Researcher: The target is an AsmA-like C-terminal domain-containing protein from Gammaproteobacteria: MGKNLTIQSNYGRYKKPVSDTQIGKQFEGDLDLHEAQDIKLPKTLFVNGNLDLSGSHNVRLPKRLHVAGNLDMSDTMIEELPPRLRVDGDLSLFSTRIHALPKGIRLGAGLDLRASRIMKLPKGLVVPGDLELSGTLIESLPKNLSVGGDLYLGNSELTGLPANLKLGGGLDLSATPVKELPNGLKIGGWLNLVGTSIKCLPKGLSVGEWLDLRAVDIKKLPKDLQVGGDLYLAGTRIKRLPGNIRVGGDIEF

The starting binder is a nanobody: EVQLVESGGGLVQPGGSLTLSCAASGSISRFLLMAWYRQAPGKKRELVAGIKSRGTTIYMDSVKGRFTISRDNAKNSVYLQMNSLRAEDTAVYYCTAVDSRWGSGRLNFYWGQGTLVTVSS

This is the structural model for those sequences.
Amino acid sequence: MGKNLTIQSNYGRYKKPVSDTQIGKQFEGDLDLHEAQDIKLPKTLFVNGNLDLSGSHNVRLPKRLHVAGNLDMSDTMIEELPPRLRVDGDLSLFSTRIHALPKGIRLGAGLDLRASRIMKLPKGLVVPGDLELSGTLIESLPKNLSVGGDLYLGNSELTGLPANLKLGGGLDLSATPVKELPNGLKIGGWLNLVGTSIKCLPKGLSVGEWLDLRAVDIKKLPKDLQVGGDLYLAGTRIKRLPGNIRVGGDIEF
Amino acid sequence: EVQLVESGGGLVQPGGSLTLSCAASGSISRFLLMAWYRQAPGKKRELVAGIKSRGTTIYMDSVKGRFTISRDNAKNSVYLQMNSLRAEDTAVYYCTAVDSRWGSGRLNFYWGQGTLVTVSS
């Protein structure tokens, strides 16, 4: 039987020293530690709810952490995650100093890594929800990456897509240095290529929703292009559409 | 909402130079792309040059080597230095800022009112 404690949160206009707060191995409900200071979490912790560590300082993290809800670590100076981490809800690492994820991390929903120091992801990472990597220094993605929702890489340093990418939603490559996409790429959702270095689209490209090519220096489209929704071409050098192109929505020059 | 105000357009002879400026009403550091587009009479709007938040630039082939885009985040401004101007560069030039909408993948394009550049003998 672990200890059950009410955790005092440092919230609002004043902060008092938080004495060593003892949390047992299990905590029922939401654990709100936002903006808390000097928190020592136990080496093994299960939170049967959300865990909010946003804006906290000097937090000793568990070695094994399972959060049944959302884990918010945003706006912290945290540099390392627990070696054994499971989050059944969303994981926010927004505005952290995180540079790596633990191998074998288990995620049940989305992952937000914006404004972190992340530069690479572990092989075979599975993100059932959205993966937010916009503005990061990522140059490549791991082999066999699986994203169940949307993948956001806008304004990253990405140069190409990984082998065997599994993607359930849309793909944002805007303002990346990507120069080419693999032949036969199929995106079930939308595809944002605004401001990429792409000069040609691949044969067999299929986009289930909208395709945005604004601010792309491109002169022609592949003859077999399929776009389920709108096609945005404003500012391109495309003068004529191929006769076999399929566009389900509007084409905006 | 951000407001963009272009200046620096005018009449210039072929071979001449102009500097276009774009002043933003707020911080430009948040935009993933700032760009110049142009539209000649009776023609479609086309990209001229772009600059990403980290300083990497994009140019149309026809302006490479003649035009230089730059940004000054402290002054919330973007510039287009245009050298060796040609008659085909005559157009209304528009400053553009591109921002993302969280959770949708769609981008917001903010446009200025434009500034006219005329290259004529």

Modeller: All structures and outcomes here are computed predictions, unconfirmed by experiment.

Researcher: Numbering sequentially along each chain, binder Lys52 in CDR2 touches target Ala175 and hydrogen-bonds to the backbones of Thr176 and Gly195. Should I expect Lys52Trp to leave binding intact, or change it?

Modeller: Expect a large change for the worse. The candidate has no reliable bound arrangement, possibly because tryptophan is too bulky here.

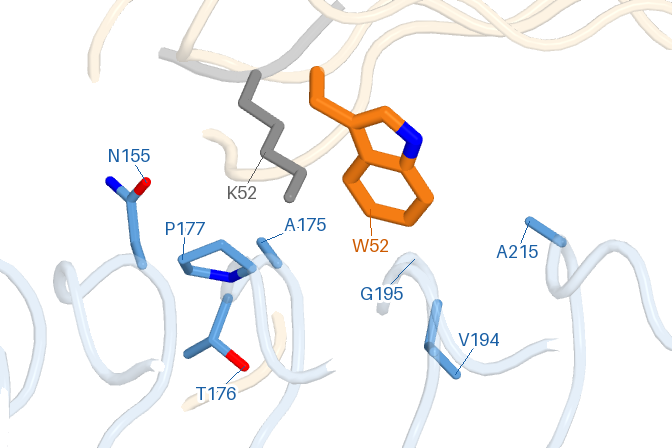
Lys52Trp is shown with the old side chain gray, the new one orange and target residues blue, including Ala175, Thr176 and Gly195. Throughout, dashed lines are the polar contacts of just the one model drawn; the discussion ignores those that don't recur across predictions.

Researcher: Gly103 in CDR3 grazes target Tyr152. Tell me if Gly103Tyr compromises binding.

Modeller: Yes, predicted binding is severely compromised, and the binder's placement is uncertain. The loop may need glycine's small size or backbone freedom.

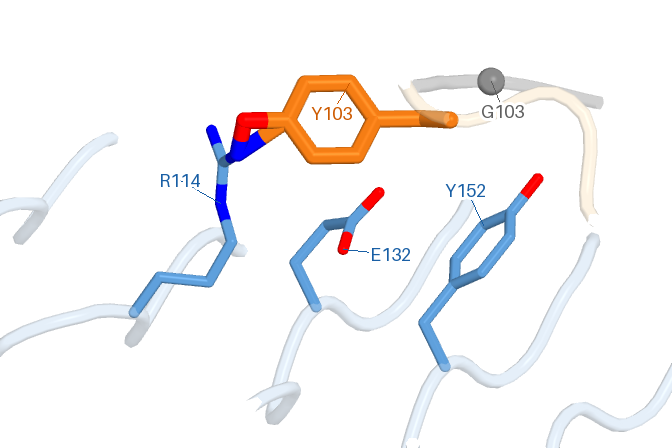
Gly103Tyr is shown with target Arg114, Glu132 and Tyr152.

Researcher: In CDR3, Ser104's backbone hydrogen-bonds to target Tyr152, while Phe109 rests against target Val194 and Arg214. Does Ser104Thr/Phe109Tyr reduce affinity?

Modeller: Yes, it reduces predicted affinity, leaving no dependable contacts to examine. The extra methyl or hydroxyl could be responsible, but their effects cannot be separated.

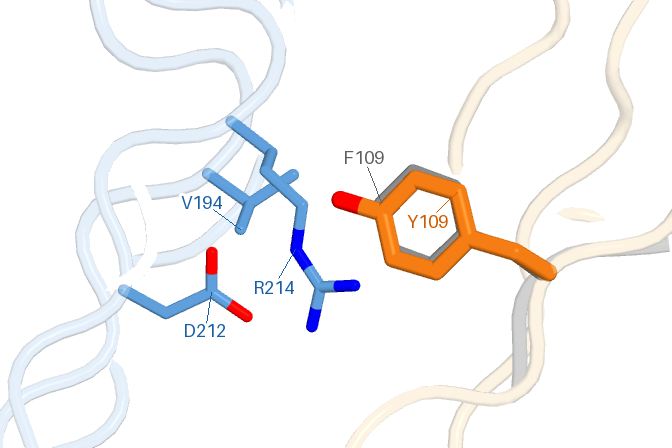
Phe109Tyr is shown with target Val194, Asp212 and Arg214.

Researcher: Explain whether Phe109Met, which removes that same ring, gains or loses affinity compared with the running best.

Modeller: It loses a great deal of predicted affinity, and its bound position is unclear. Flexible methionine probably cannot substitute for a flat ring against target Val194 and Arg214.

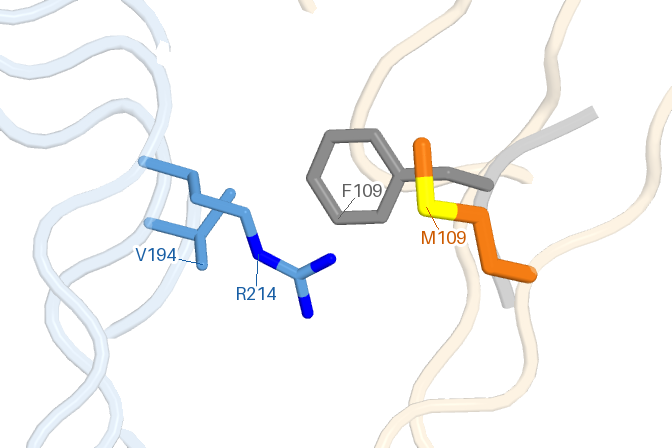
Phe109Met is shown with target Val194 and Arg214.

Researcher: Arg106 in CDR3 lies against target Trp210 and hydrogen-bonds to Tyr232. Should I expect Arg106Trp to leave binding intact, or change it?

Modeller: Expect a change for the worse. No trustworthy arrangement emerges, but tryptophan may lack the flexible reach that lets arginine make both contacts.

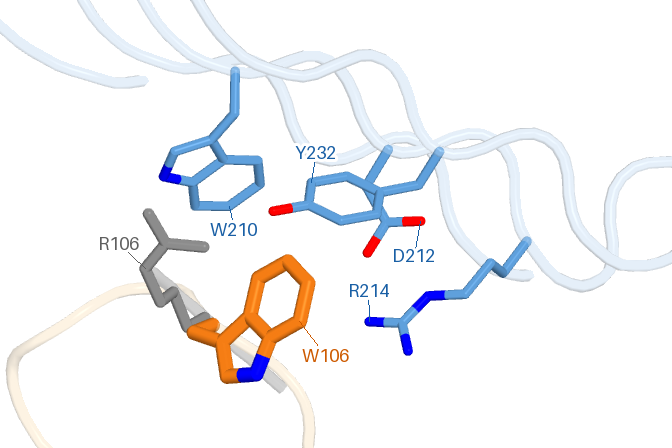
Arg106Trp is shown with target Trp210 and Tyr232.

Researcher: Leu32 in CDR1 contacts target Asn155, Ser174 and Ala175. Tell me if Leu32Phe compromises binding.

Modeller: No, predicted binding is about the same. Phenylalanine meets the same residues, suggesting room for a ring, although binder Arg54 loses its hydrogen bond to target Thr136. The replacement is not kept.

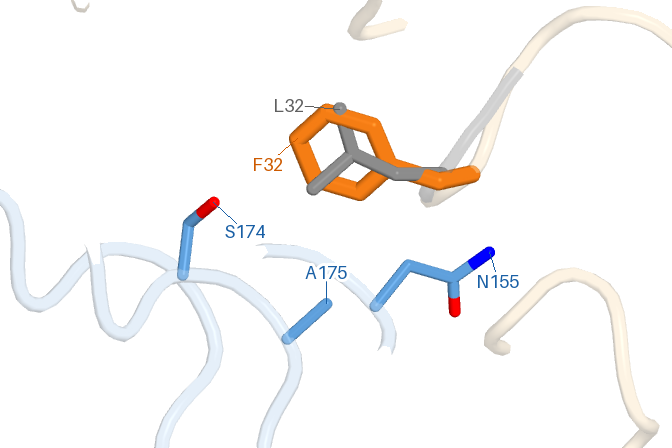
Leu32Phe is shown with target Asn155, Ser174 and Ala175.

Researcher: Ser53 in CDR2 hydrogen-bonds to target Asn155. Does Ser53Gly reduce affinity?

Modeller: No, modelled affinity stays roughly as is. Glycine only brushes Asn155, so that bond seems dispensable. The start remains the running best.

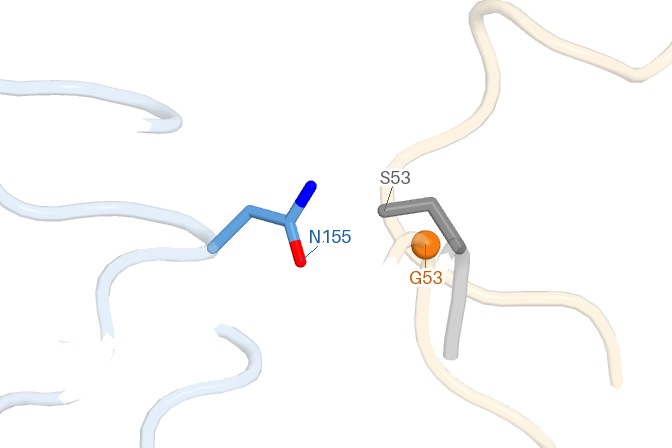
Ser53Gly is shown with target Asn155.

Researcher: Back at the lysine beside target Ala175, Thr176 and Gly195, explain whether Lys52Tyr gains or loses affinity.

Modeller: It loses heavily in predicted affinity and cannot be placed reliably. As with tryptophan, a large rigid ring probably crowds the site.

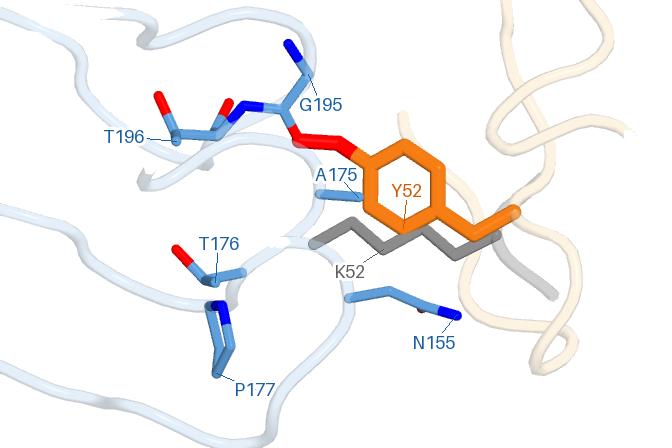
Lys52Tyr is shown with target Ala175, Thr176 and Gly195.

Researcher: Should I expect Lys52Thr, at the same spot, to leave binding intact, or change it?

Modeller: Expect a large change for the better, making this the running best. Threonine still touches target Ala175 but gives up the hydrogen bonds. Binder Leu33 and Leu47 gain contact with target Gly195 and Val216 respectively, while binder Leu32 leaves target Asn155. A shorter side chain may let the surfaces settle together better.

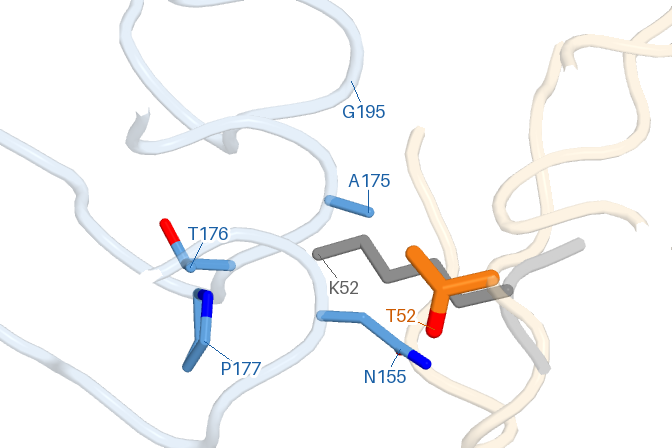
Lys52Thr is shown with target Ala175, Thr176 and Gly195.

Researcher: The backbone of Gly105 in CDR3 hydrogen-bonds to target Asn192. Tell me if Gly105Ser compromises binding.

Modeller: Yes, predicted binding suffers greatly. Serine meets target Trp190, but the backbone bond disappears. Binder Leu32 regains target Asn155, while binder Tyr37 and Leu47 lose packing against target Ala215 and Val216 respectively. Even a small side chain seems to shift the fit.

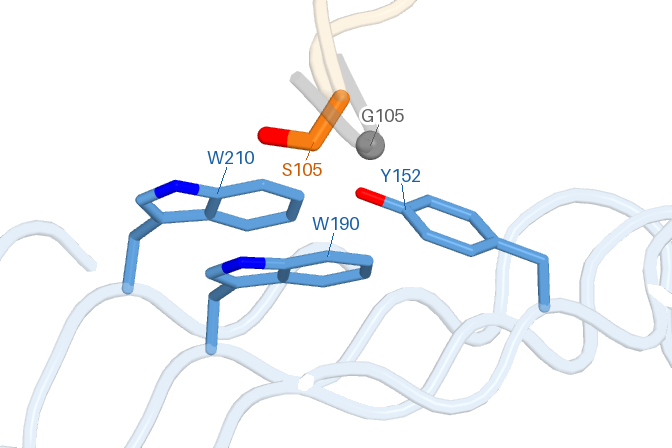
Gly105Ser is shown with target Tyr152, Trp190 and Trp210.

Researcher: Binder Leu32 now rests on target Ala175, and Arg101 in CDR3 has no consistent target partner. Does Leu32Ile/Arg101Ile reduce affinity?

Modeller: No, it raises predicted affinity, and both replacements join the running best. Ile32 touches target Asn155 as well as Ala175, while Ile101 makes no lasting contact. Better packing at 32 or an indirect effect on CDR3 could explain this, but neither replacement can be credited alone.

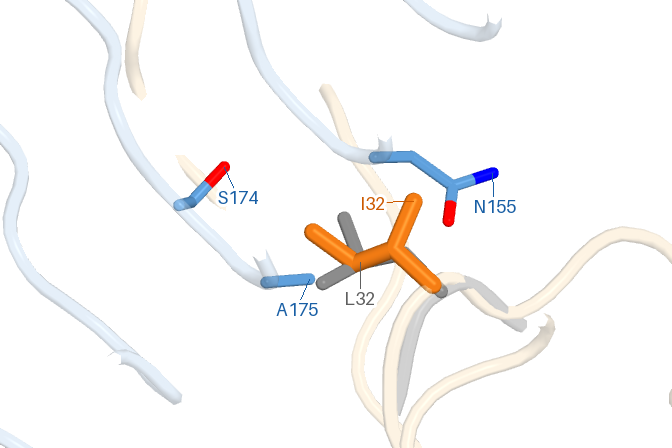
Leu32Ile is shown with target Asn155, Ser174 and Ala175.

Researcher: Trp102 in CDR3 leans on target Arg114. Explain whether Trp102Gly gains or loses affinity compared with the running best.

Modeller: Neither; predicted affinity is roughly conserved. Glycine makes no stable contact, so the ring apparently contributes little despite its size. The running best keeps tryptophan.

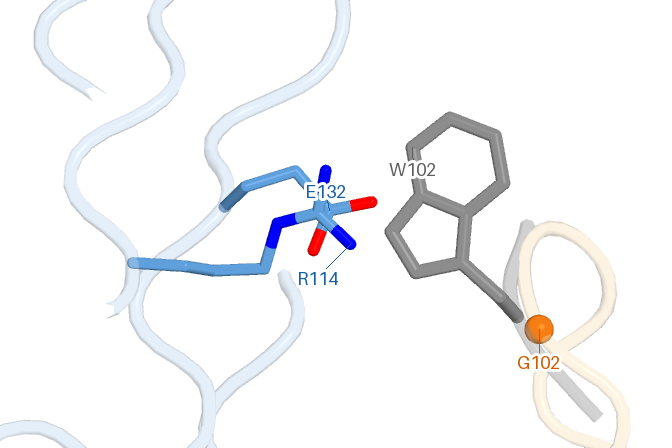
Trp102Gly is shown with target Arg114 and Glu132.

Researcher: Arg54 in CDR2 hydrogen-bonds to the target backbone at Gly135, Thr136 and Asn155, and forms a salt bridge with Glu157. Should I expect Arg54Leu to leave binding intact, or change it?

Modeller: Expect a change for the worse. Leucine sits against target Asn155 and Ser156, but nonpolar contact probably cannot repay the lost hydrogen bonds and charge pairing.

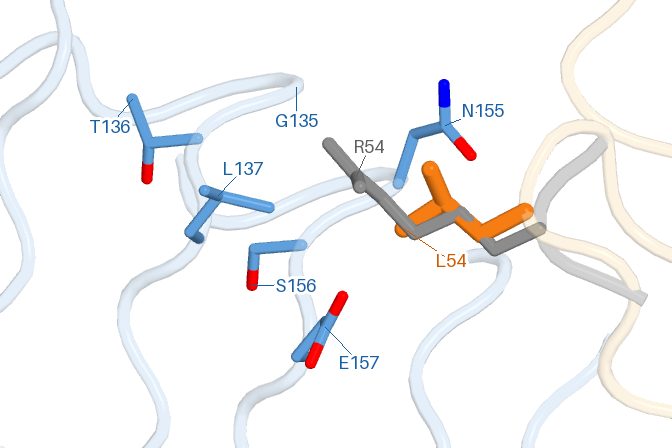
Arg54Leu is shown with target Gly135, Thr136, Asn155, Ser156 and Glu157.

Researcher: Returning to the glycine bonded to target Asn192, tell me if Gly105Leu compromises binding.

Modeller: Yes, modelled binding is far weaker. Leucine reaches target Tyr152, Trp190 and Trp210, yet the backbone bond is lost. Making room for it may push the loop out of position.

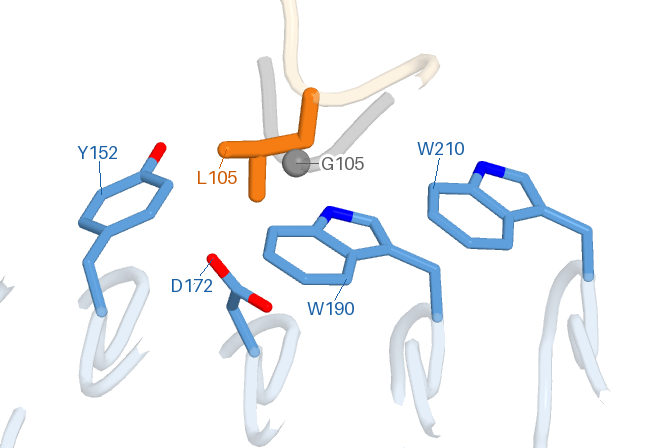
Gly105Leu is shown with target Tyr152, Trp190 and Trp210.

Researcher: Leu107 in CDR3 contacts target Asn192 and Val194. Does Leu107Val reduce affinity?

Modeller: No, it raises predicted affinity, and this candidate becomes the running best. Valine retains only the Val194 contact. A compact side chain may fit more easily, though the contacts alone do not explain the gain.

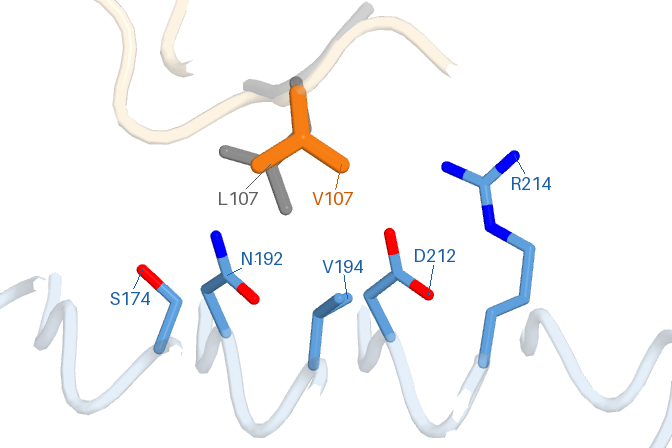
Leu107Val is shown with target Asn192 and Val194.

Researcher: Binder Gly105 still bonds to target Asn192. Explain whether Gly105Met gains or loses affinity compared with the running best.

Modeller: It loses predicted affinity by a wide margin. Methionine lies against target Trp190 and Trp210 but, like serine and leucine, forfeits the backbone bond. That shared loss suggests this loop geometry depends on glycine.

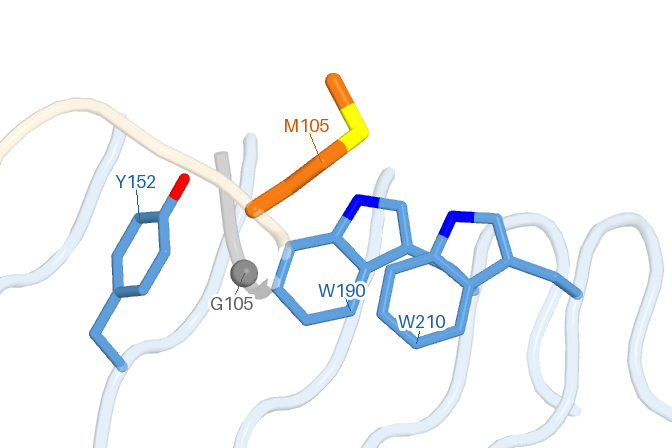
Gly105Met is shown with target Tyr152, Trp190 and Trp210.

Researcher: In CDR2, Thr52 rests on target Ala175, and Tyr59 skims target Lys199 and Asp217. Should I expect Thr52Ser/Tyr59Ile to leave binding intact, or change it?

Modeller: Expect it to stay essentially intact. Ser52 only grazes Ala175, and Ile59 remains marginal to the same two target residues. This fits the idea that smallness matters most at 52, although the paired effects could offset each other. Neither replacement is kept.

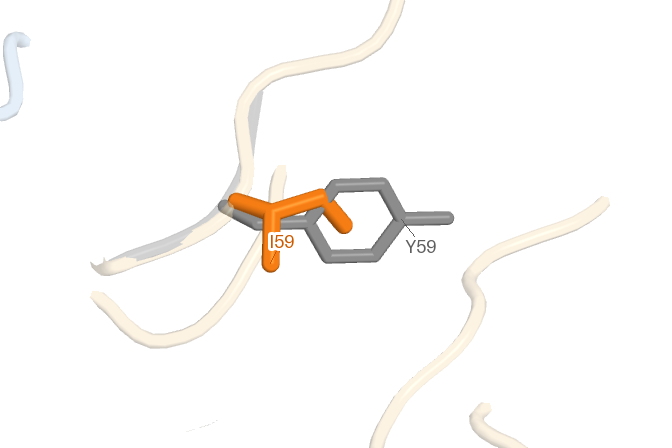
Tyr59Ile is shown with no target residue near enough to draw.

Researcher: Which design is best overall?

Modeller: The one carrying Leu32Ile/Lys52Thr/Arg101Ile/Leu107Val, with a confidently modelled interface and far better predicted binding than the start: EVQLVESGGGLVQPGGSLTLSCAASGSISRFILMAWYRQAPGKKRELVAGITSRGTTIYMDSVKGRFTISRDNAKNSVYLQMNSLRAEDTAVYYCTAVDSIWGSGRVNFYWGQGTLVTVSS

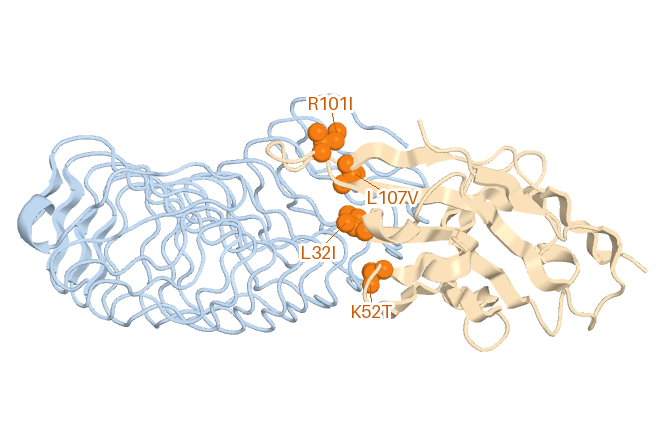
The final complex is shown with the target pale blue, the binder pale orange and side chains that differ from the start as orange spheres.

Researcher: What does this target want from a binder?

Modeller: The predictions favor a small residue such as threonine at binder position 52, beside target Ala175, and arginine at 54 to engage target Glu157 and nearby backbone. Position 32 accepts several hydrophobic side chains, with isoleucine favored in combination with Ile101.

In CDR3, they favor glycine at 103 and 105, the latter bonding to target Asn192, and arginine at 106 against target Trp210 and Tyr232. Target Val194 is best met by compact valine at 107 and phenylalanine at 109. Binder Ser53 and Trp102 appear less important.

The modelled framework also takes part, though no candidate tests it: Tyr37 and Leu47 meet target Ala215 and Gly235, and Asp61 forms salt bridges with target Lys199 and Arg237.

The predictions argue against aromatic rings at 52, tyrosine at 103, any side chain at 105, and trading Arg54, Arg106 or Phe109 for the hydrophobic alternatives tried here.